The starting design is a 64-residue minibinder that rests its second and third helices against the strands of Schistosoma profilin, with one loop alongside.

Target sequence: MSEEWKKRCENHVDEHKSLKHLHITDHQGTPYGSSSPDFQLSPEFVLQLKSLLTDEKDTSFTFMNEKYIIIRRDPTSFISRCLKKSILFHITPKLCLVGQTVDDNLNNCNPGNHAMSCICDYYKKYNY

Starting design: MTEREEHERMVKEFMPEIAAALPEEFKGNLPFVKEAFIHVGNPEGAQRAYNDIMDVIREYKAKQ

This is the structural model for those sequences.
């Protein structure tokens, strides 16, 4: 991981108040940076999430001993939920982005997912 | 009975059970539960989603 990528992740989370954590990797799960010391994800976990984009049979995964259920999925992203927490996974041509939302008991998946889409659009603009 | 009809029947059975099991502070998750069933769209997927959702609820209650 690099200080430049760490700062980028921190800035994205500061800009998008619906996000609590952000972790960015290449498509092999090799970490570029994270917004938070307690949200640094292994390459193996990121690759597990990436595989879930195309595996229509699997509907859940475990993160930190909690089961998350995928509630919405398309070829480049998914939304998952565990009670008041959401894990969001997005890809760009060169990156995997994993976000965790701030806690939310309401049925409002849109602000966090929109934030992830905005971040992805920023990186695509710079050929990522 | 078609797969679509079986899926619909399963969801109609599962949703009240989940609603009854879900703690009051998380009743706002019921629309997410519904989205999970819409997403899976078939009987096998509906059964897995139900089992996973109930696992989440049971694990939360065990920590209380």
């Amino acid at each position: 991981m690099s200080e430049e990528w760490k700062k980028r992740c921190e800035n994205h989370v500061d800009e998008h108040k619906s996000l609590k954590h952000l972790h960015i990797t290449d498509h092999q799960g090799t970490p570029y940076g994270s917004s938070s010391p307690d949200f640094q994800l292994s390459p193996e976990f990121v690759l597990q999430l990436k595989s879930l984009l195309t595996d229509e049979k699997d509907t859940s995964f475990t993160f930190m001993n909690e089961k998350y259920i995928i509630i919405r999925r398309d070829p480049t992203s998914f939304i998952s939920r565990c009670l008041k927490k959401s894990i969001l996974f997005h890809i760009t041509p060169k990156l995997c982005l994993v976000g965790q939302t701030v806690d939310d008991n309401l049925n409002n998946c849109n602000p966090g997912n929109h934030a992830m889409s905005c971040i992805c659009d920023y990186y695509k603009k710079y050929n990522y | 009975m078609t797969e679509r009809e079986e899926h619909e029947r399963m969801v109609k059975e599962f949703m009240p059970e989940i609603a009854a099991a879900l703690p009051e502070e998380f009743k706002g998750n019921l629309p997410f539960v519904k989205e999970a069933f819409i997403h899976v769209g078939n009987p096998e997927g509906a059964q897995r989603a139900y089992n996973d959702i109930m696992d989440v609820i049971r694990e939360y209650k065990a920590k209380q």

On helix 2, binder Phe32 lies against target Ile71, Arg81, Asn107 and Cys109, and binder Glu35 pairs with target Arg72. On helix 3, binder Asp52 and Asp55 form salt bridges to target Lys67, while binder Ile53, Val56 and Tyr60 cover the hydrophobic surface around target Ile69 and Leu83. All structures here, and all calls on whether binding rises, falls or holds, are computed rather than measured.

Round 1 makes the edit His39Gln in the starting design, and predicted affinity goes up. On helix 2, the histidine touches target Ile70 and Ile71 and hydrogen-bonds to target Arg73. Glutamine keeps the Arg73 bond and adds one to the backbone of Ile70, so its flexible amide probably suits this exposed stretch of strand better. The variant becomes the running best.

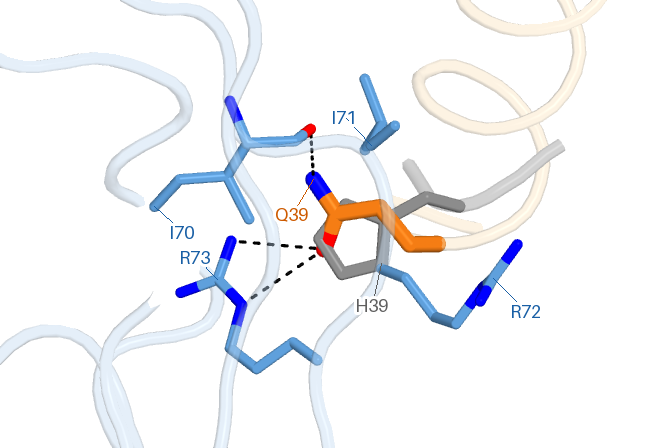
His39Gln beside target Ile70, Ile71, Arg72 and Arg73, with the old side chain gray, the new one orange and target residues blue. These views use one predicted model apiece and draw its polar contacts as dashes; the text counts only contacts that most of the models share.

In round 2, the Phe26His variant shows greatly improved predicted binding. In the running best, this loop phenylalanine touches only target Leu83, whereas histidine also reaches target Lys84. A smaller, more polar ring may suit a spot where a leucine adjoins a charged residue, though the contact change is modest for such a gain. The edit is carried forward.

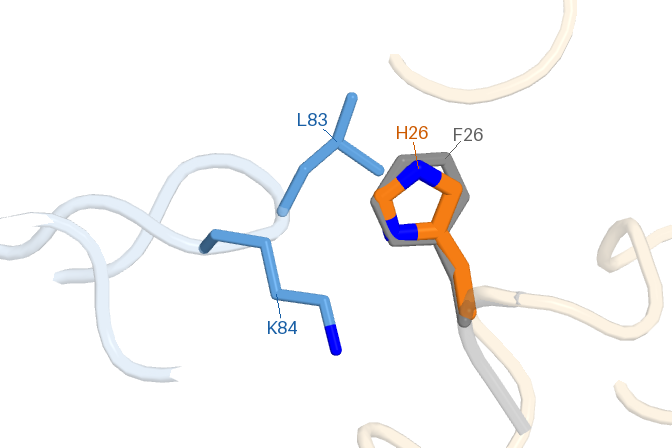
Phe26His next to target Leu83 and Lys84.

With Glu35Asp introduced in round 3, modelled affinity holds about steady. Either acid on helix 2 touches target Ile71 and forms a salt bridge with target Arg72, suggesting that the pairing tolerates a shorter side chain. The running best keeps Glu35.

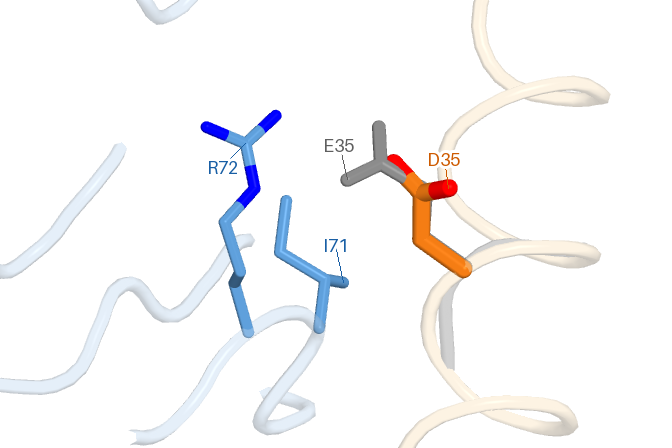
Glu35Asp with target Ile71 and Arg72.

Ile53Phe, in round 4, sharply weakens predicted binding. The helix 3 isoleucine sits against target Ile69, and with phenylalanine the binder cannot be placed reliably on the target. The ring may be a poor fit for the space, but there are no new contacts to confirm that. Ile53 stays.

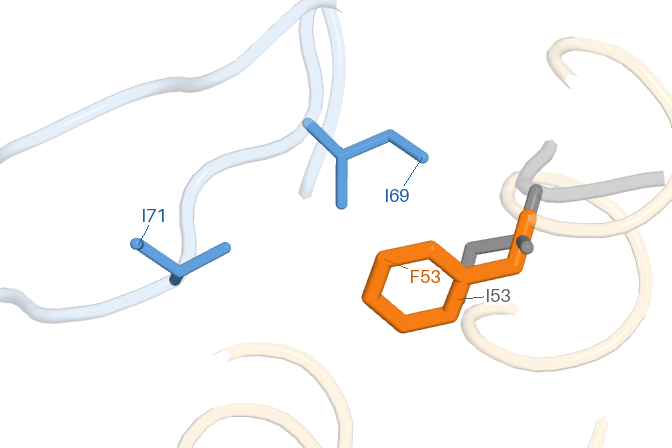
Ile53Phe near target Ile69 and Ile71.

Round 5 checks Glu25Trp, Gln39Phe and Asp55Phe in silico; the set looks like a large downgrade. Loop position 25 trades a backbone hydrogen bond to target Lys84 for a glancing contact with target Leu83. Binder Phe39 lacks the hydrogen bonds to target Ile70 and Arg73, and binder Phe55 touches target Lys67 without the salt bridge. Losing polar partners plausibly costs binding, though no single edit can be blamed. All are dropped.

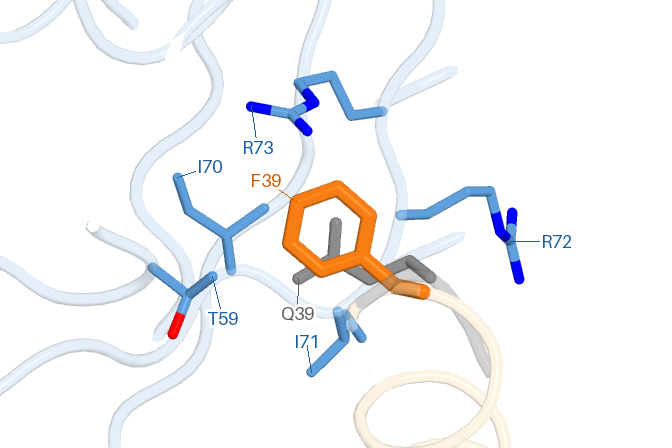
Gln39Phe among target Thr59, Ile70, Ile71, Arg72 and Arg73.

Round 6 tries Ala36Arg, and predicted affinity goes down steeply. The alanine's methyl group, on helix 2, rests on target Ile71, while the arginine variant has no dependable bound arrangement. A long, charged side chain probably lacks room here, and the edit is discarded.

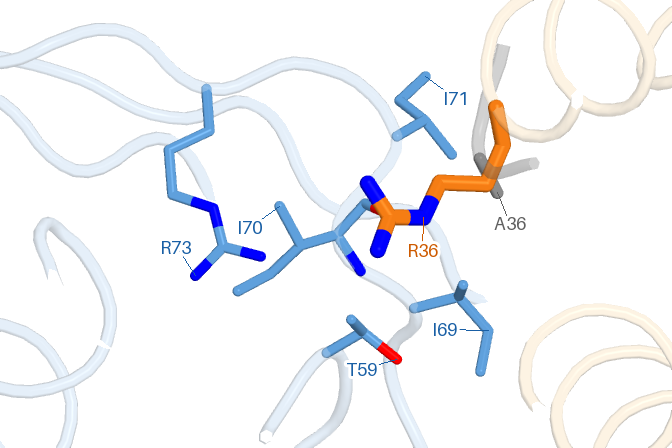
Ala36Arg with target Ile69, Ile70, Ile71 and Arg73.

The Ala36Trp variant of round 7 shows much reduced computed binding. Tryptophan could in principle offer target Ile71 more hydrophobic surface than alanine does, yet the model again fails to settle on a complex. Since charged and aromatic replacements fare alike, size is the likelier problem. Ala36 stays.

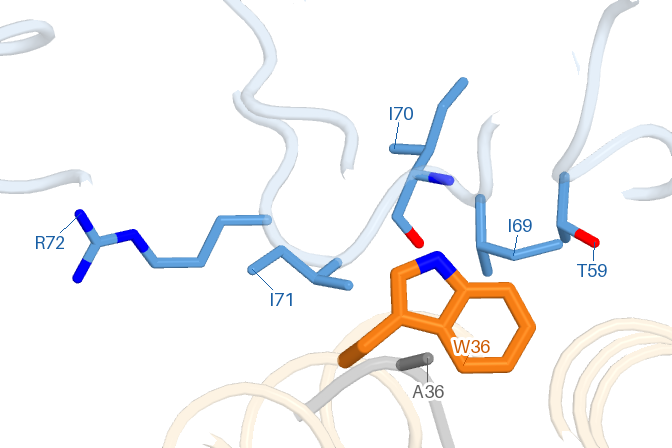
Ala36Trp with target Ile69, Ile70, Ile71 and Arg72.

With Ala36Pro, Arg48Val and Ile53Val introduced in round 8, predicted affinity falls heavily. The original residues contact target Ile71, the Lys57 backbone and Ile69, respectively; the variant's placement is too uncertain to read. Proline can distort helix 2, and both valines shorten the reach of helix 3, but these possible causes cannot be separated. None is kept.

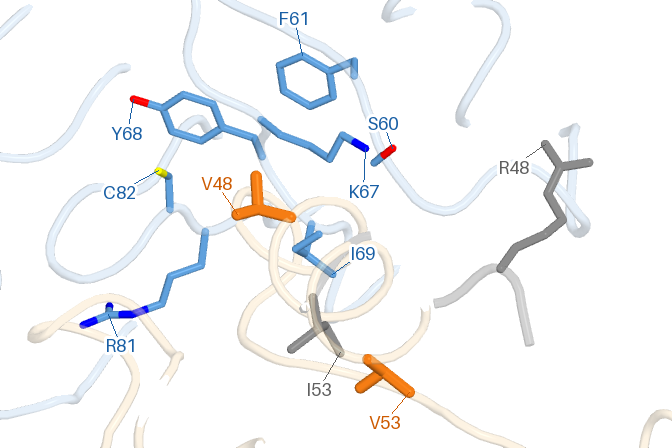
Arg48Val and Ile53Val, with the variant overlaid on the earlier design's pose, near target Ser60, Lys67 and Ile69.

Round 9 combines His26Leu, Phe32Tyr and Ala49Leu, which together greatly weaken modelled binding. Binder Leu26 still touches target Leu83 and Lys84, and binder Leu49 still touches target Thr59. Binder Tyr32 adds hydrogen bonds to the backbone of target Asn107 and Cys109. Elsewhere, binder Gln39 loses its bond to target Ile70, and binder Asn29 and Glu35 lose packing, which may outweigh the additions. The running best is unchanged.

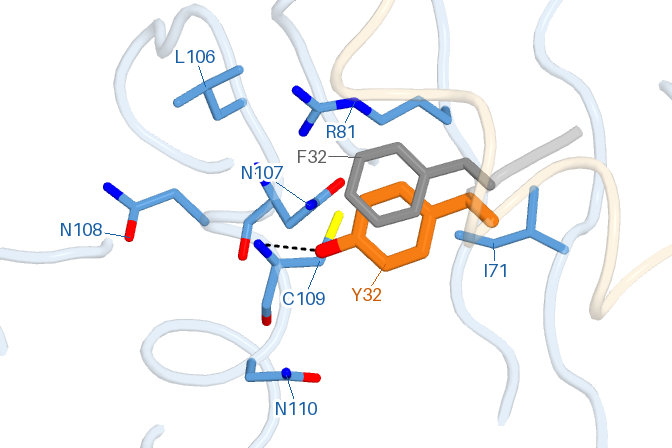
Phe32Tyr among target Ile71, Arg81, Asn107 and Cys109.

Round 10 checks Gly28Gln in silico; it looks like a major downgrade. The glycine, early in helix 2, only grazes target Asn107, whereas glutamine lies against that residue and hydrogen-bonds to it. These added contacts do not explain the loss, and the edit is set aside.

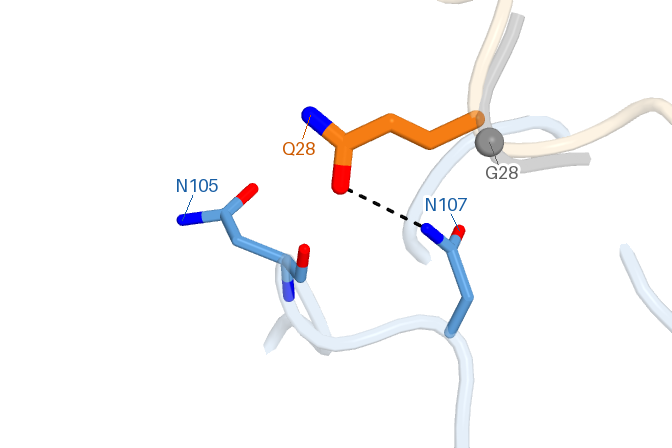
Gly28Gln beside target Asn105 and Asn107.

In round 11, predicted affinity for the Gly28Trp variant goes far down. Where glycine offers almost no contact, tryptophan spreads over target Arg81, Lys84, Asp104, Asn105 and Asn107 and bonds to the Asn105 backbone. More contact again brings no benefit, perhaps because glycine allows a backbone shape or close approach that larger residues hinder. Gly28 stays.

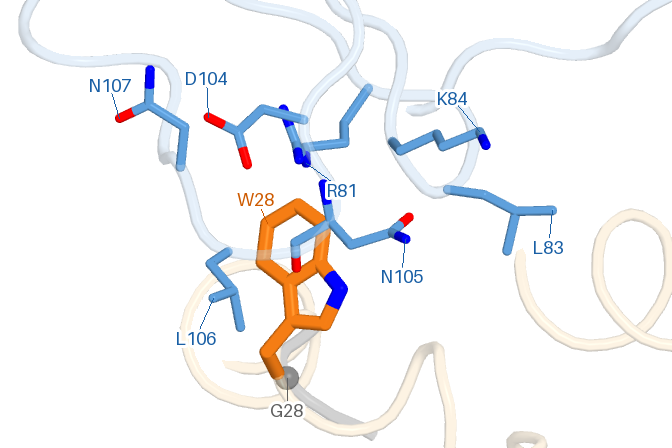
Gly28Trp among target Arg81, Lys84, Asp104, Asn105 and Asn107.

Round 12's Ile53Leu variant shows severely reduced predicted binding. Isoleucine's contact with target Ile69 gives way to a complex that cannot be modelled with confidence. Leucine is the same size but branches differently, so this result and the phenylalanine one suggest that shape matters beyond hydrophobicity. The running best retains Ile53.

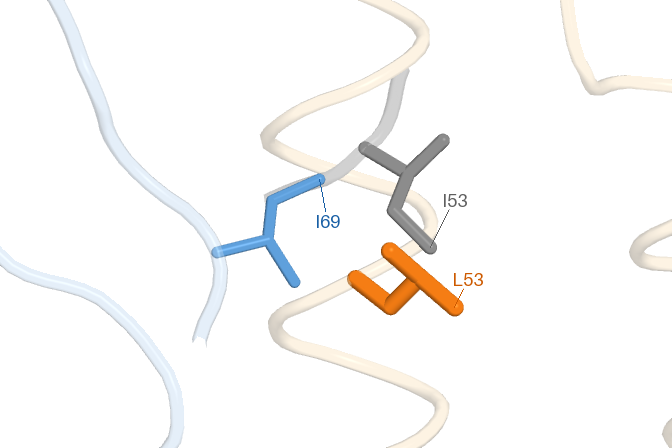
Ile53Leu next to target Ile69.

With Gly28Tyr introduced in round 13, computed affinity falls. Instead of brushing target Asn107, the new residue bonds to the backbone of target Asp104 and touches Asn105 and Leu106, while binder His26 loses contact with target Lys84. The penalty is milder than for glutamine or tryptophan, but glycine is still preferred and remains.

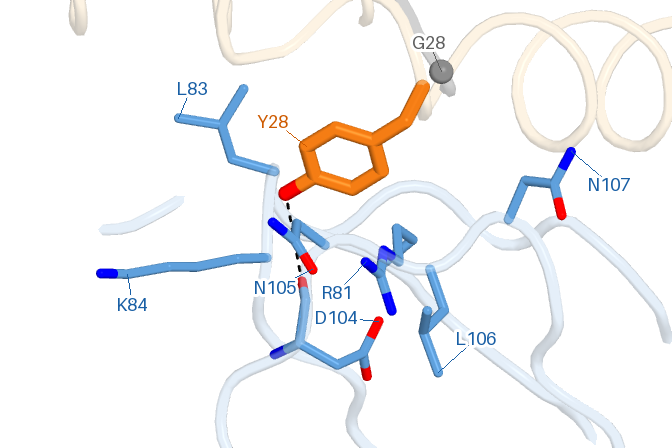
Gly28Tyr near target Lys84, Asp104, Asn105, Leu106 and Asn107.

Ala49Leu, alone in round 14, weakens predicted binding. Both side chains touch target Thr59 from helix 3, but with leucine, binder Glu35 and Gln39 leave target Ile71, and Gln39 switches its backbone partner from target Ile70 to Arg73. Similar shifts appear in round 9, suggesting that the extra bulk displaces helix 2. Ala49 stays.

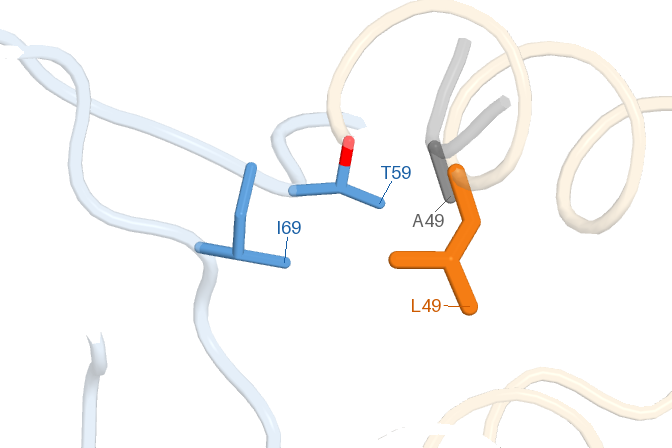
Ala49Leu with target Thr59 and Ile69.

Round 15 checks Val56Met in silico; it looks like a steep downgrade. The helix 3 valine nestles among target Lys67, Ile69 and Leu83. Methionine keeps Ile69 and reaches target Cys82 but gives up the other two, so a compact, branched side chain seems to fill this site better. The edit is dropped.

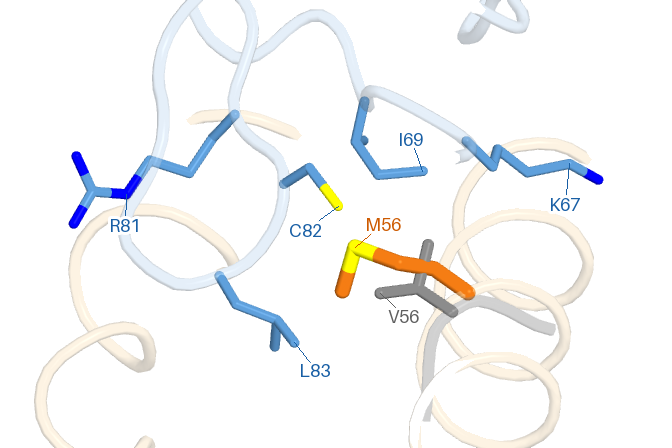
Val56Met among target Lys67, Ile69, Cys82 and Leu83.

Round 16 brings Phe32Tyr, Glu35Gln and Glu44Asp, and predicted affinity goes down. Tyrosine again adds bonds to the backbone of target Asn107 and Cys109. However, neutral binder Gln35 loses the salt bridge to target Arg72, and the shorter Asp44 on helix 3 loses the one to target Lys57. The missing charge pairs may account for the drop, while tyrosine's own effect remains unknown. None is carried forward.

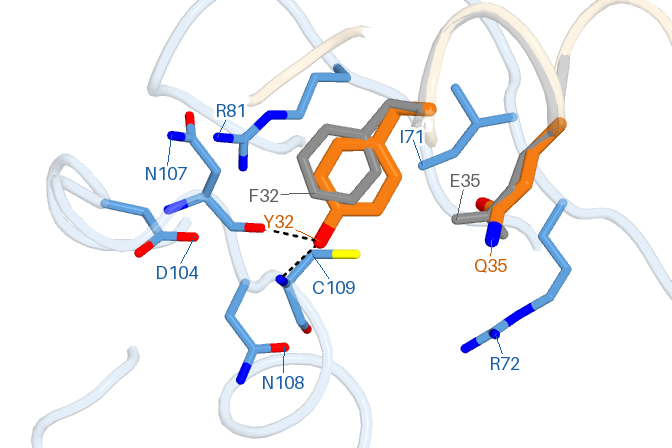
Phe32Tyr and Glu35Gln with target Ile71, Arg72, Arg81, Asn107 and Cys109.

In round 17, the Phe32Asp variant shows far weaker modelled binding. Aspartate gains a salt bridge to target Arg81 but lacks the ring's contacts with target Asn107 and Cys109, and binder Glu35 loses its pairing with target Arg72. A new charge pair apparently cannot replace broad aromatic packing. Phe32 stays.

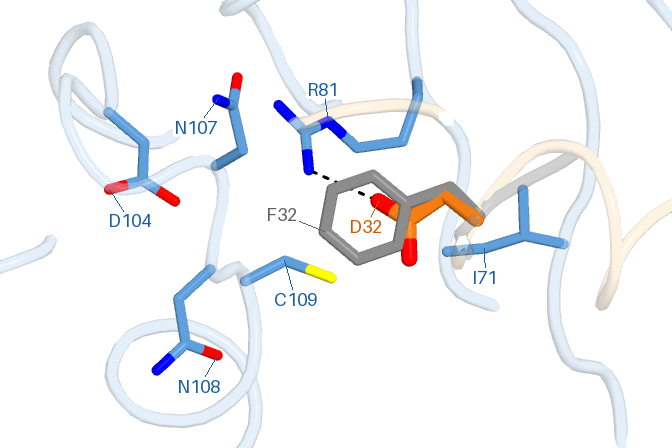
Phe32Asp among target Ile71, Arg81, Asn107 and Cys109.

With Thr2Ser, Val33Tyr and Asn42Gly introduced in round 18, predicted affinity rises. Binder loop positions 2 and 42 make no lasting target contact before or after. On helix 2, Tyr33 just brushes target Leu83 where valine has no stable contact, and binder Gln39 loses its packing against target Ile71. The contacts do not explain the gain or single out an edit. All three join the running best.

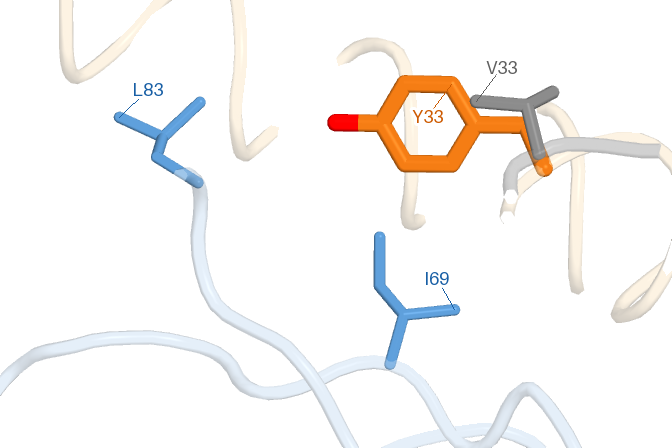
Val33Tyr near target Ile69 and Leu83.

The best design overall carries Thr2Ser, Phe26His, Val33Tyr, His39Gln and Asn42Gly. It is predicted to bind far better than the starting design, and its interface is modelled with confidence.

Final design: MSEREEHERMVKEFMPEIAAALPEEHKGNLPFYKEAFIQVGGPEGAQRAYNDIMDVIREYKAKQ

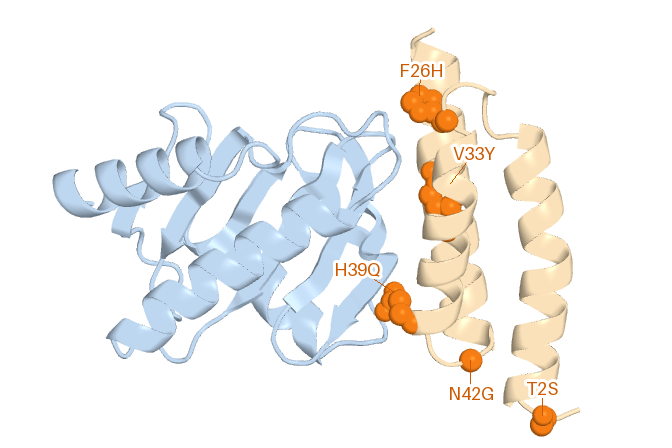
The whole final complex, with the target pale blue, the binder pale orange and side chains that differ from the start as orange spheres.

Against this profilin, the predictions favor a closely fitted hydrophobic center: phenylalanine at binder position 32 against target Ile71 and Arg81, alanine at 36 against target Ile71, isoleucine at 53 on target Ile69, and valine at 56 among target Lys67, Ile69 and Leu83. Around it they favor polar residues, notably binder His26 beside target Leu83 and Lys84, and binder Gln39 bonding to target Arg73 and the Ile70 backbone. Either acid at binder position 35 serves target Arg72. Binder Asp52 and Asp55 remain paired with target Lys67, and binder Asn29 bonded to target Arg81, though none of these three is tested alone.

The predictions disfavor enlarging binder Gly28, Ala36 or Ala49, reshaping Ile53 or Val56, swapping the Phe32 ring for an acid, and combining edits that strip away salt bridges. New contacts alone are a poor guide here, since several variants gain them and are still expected to bind more weakly.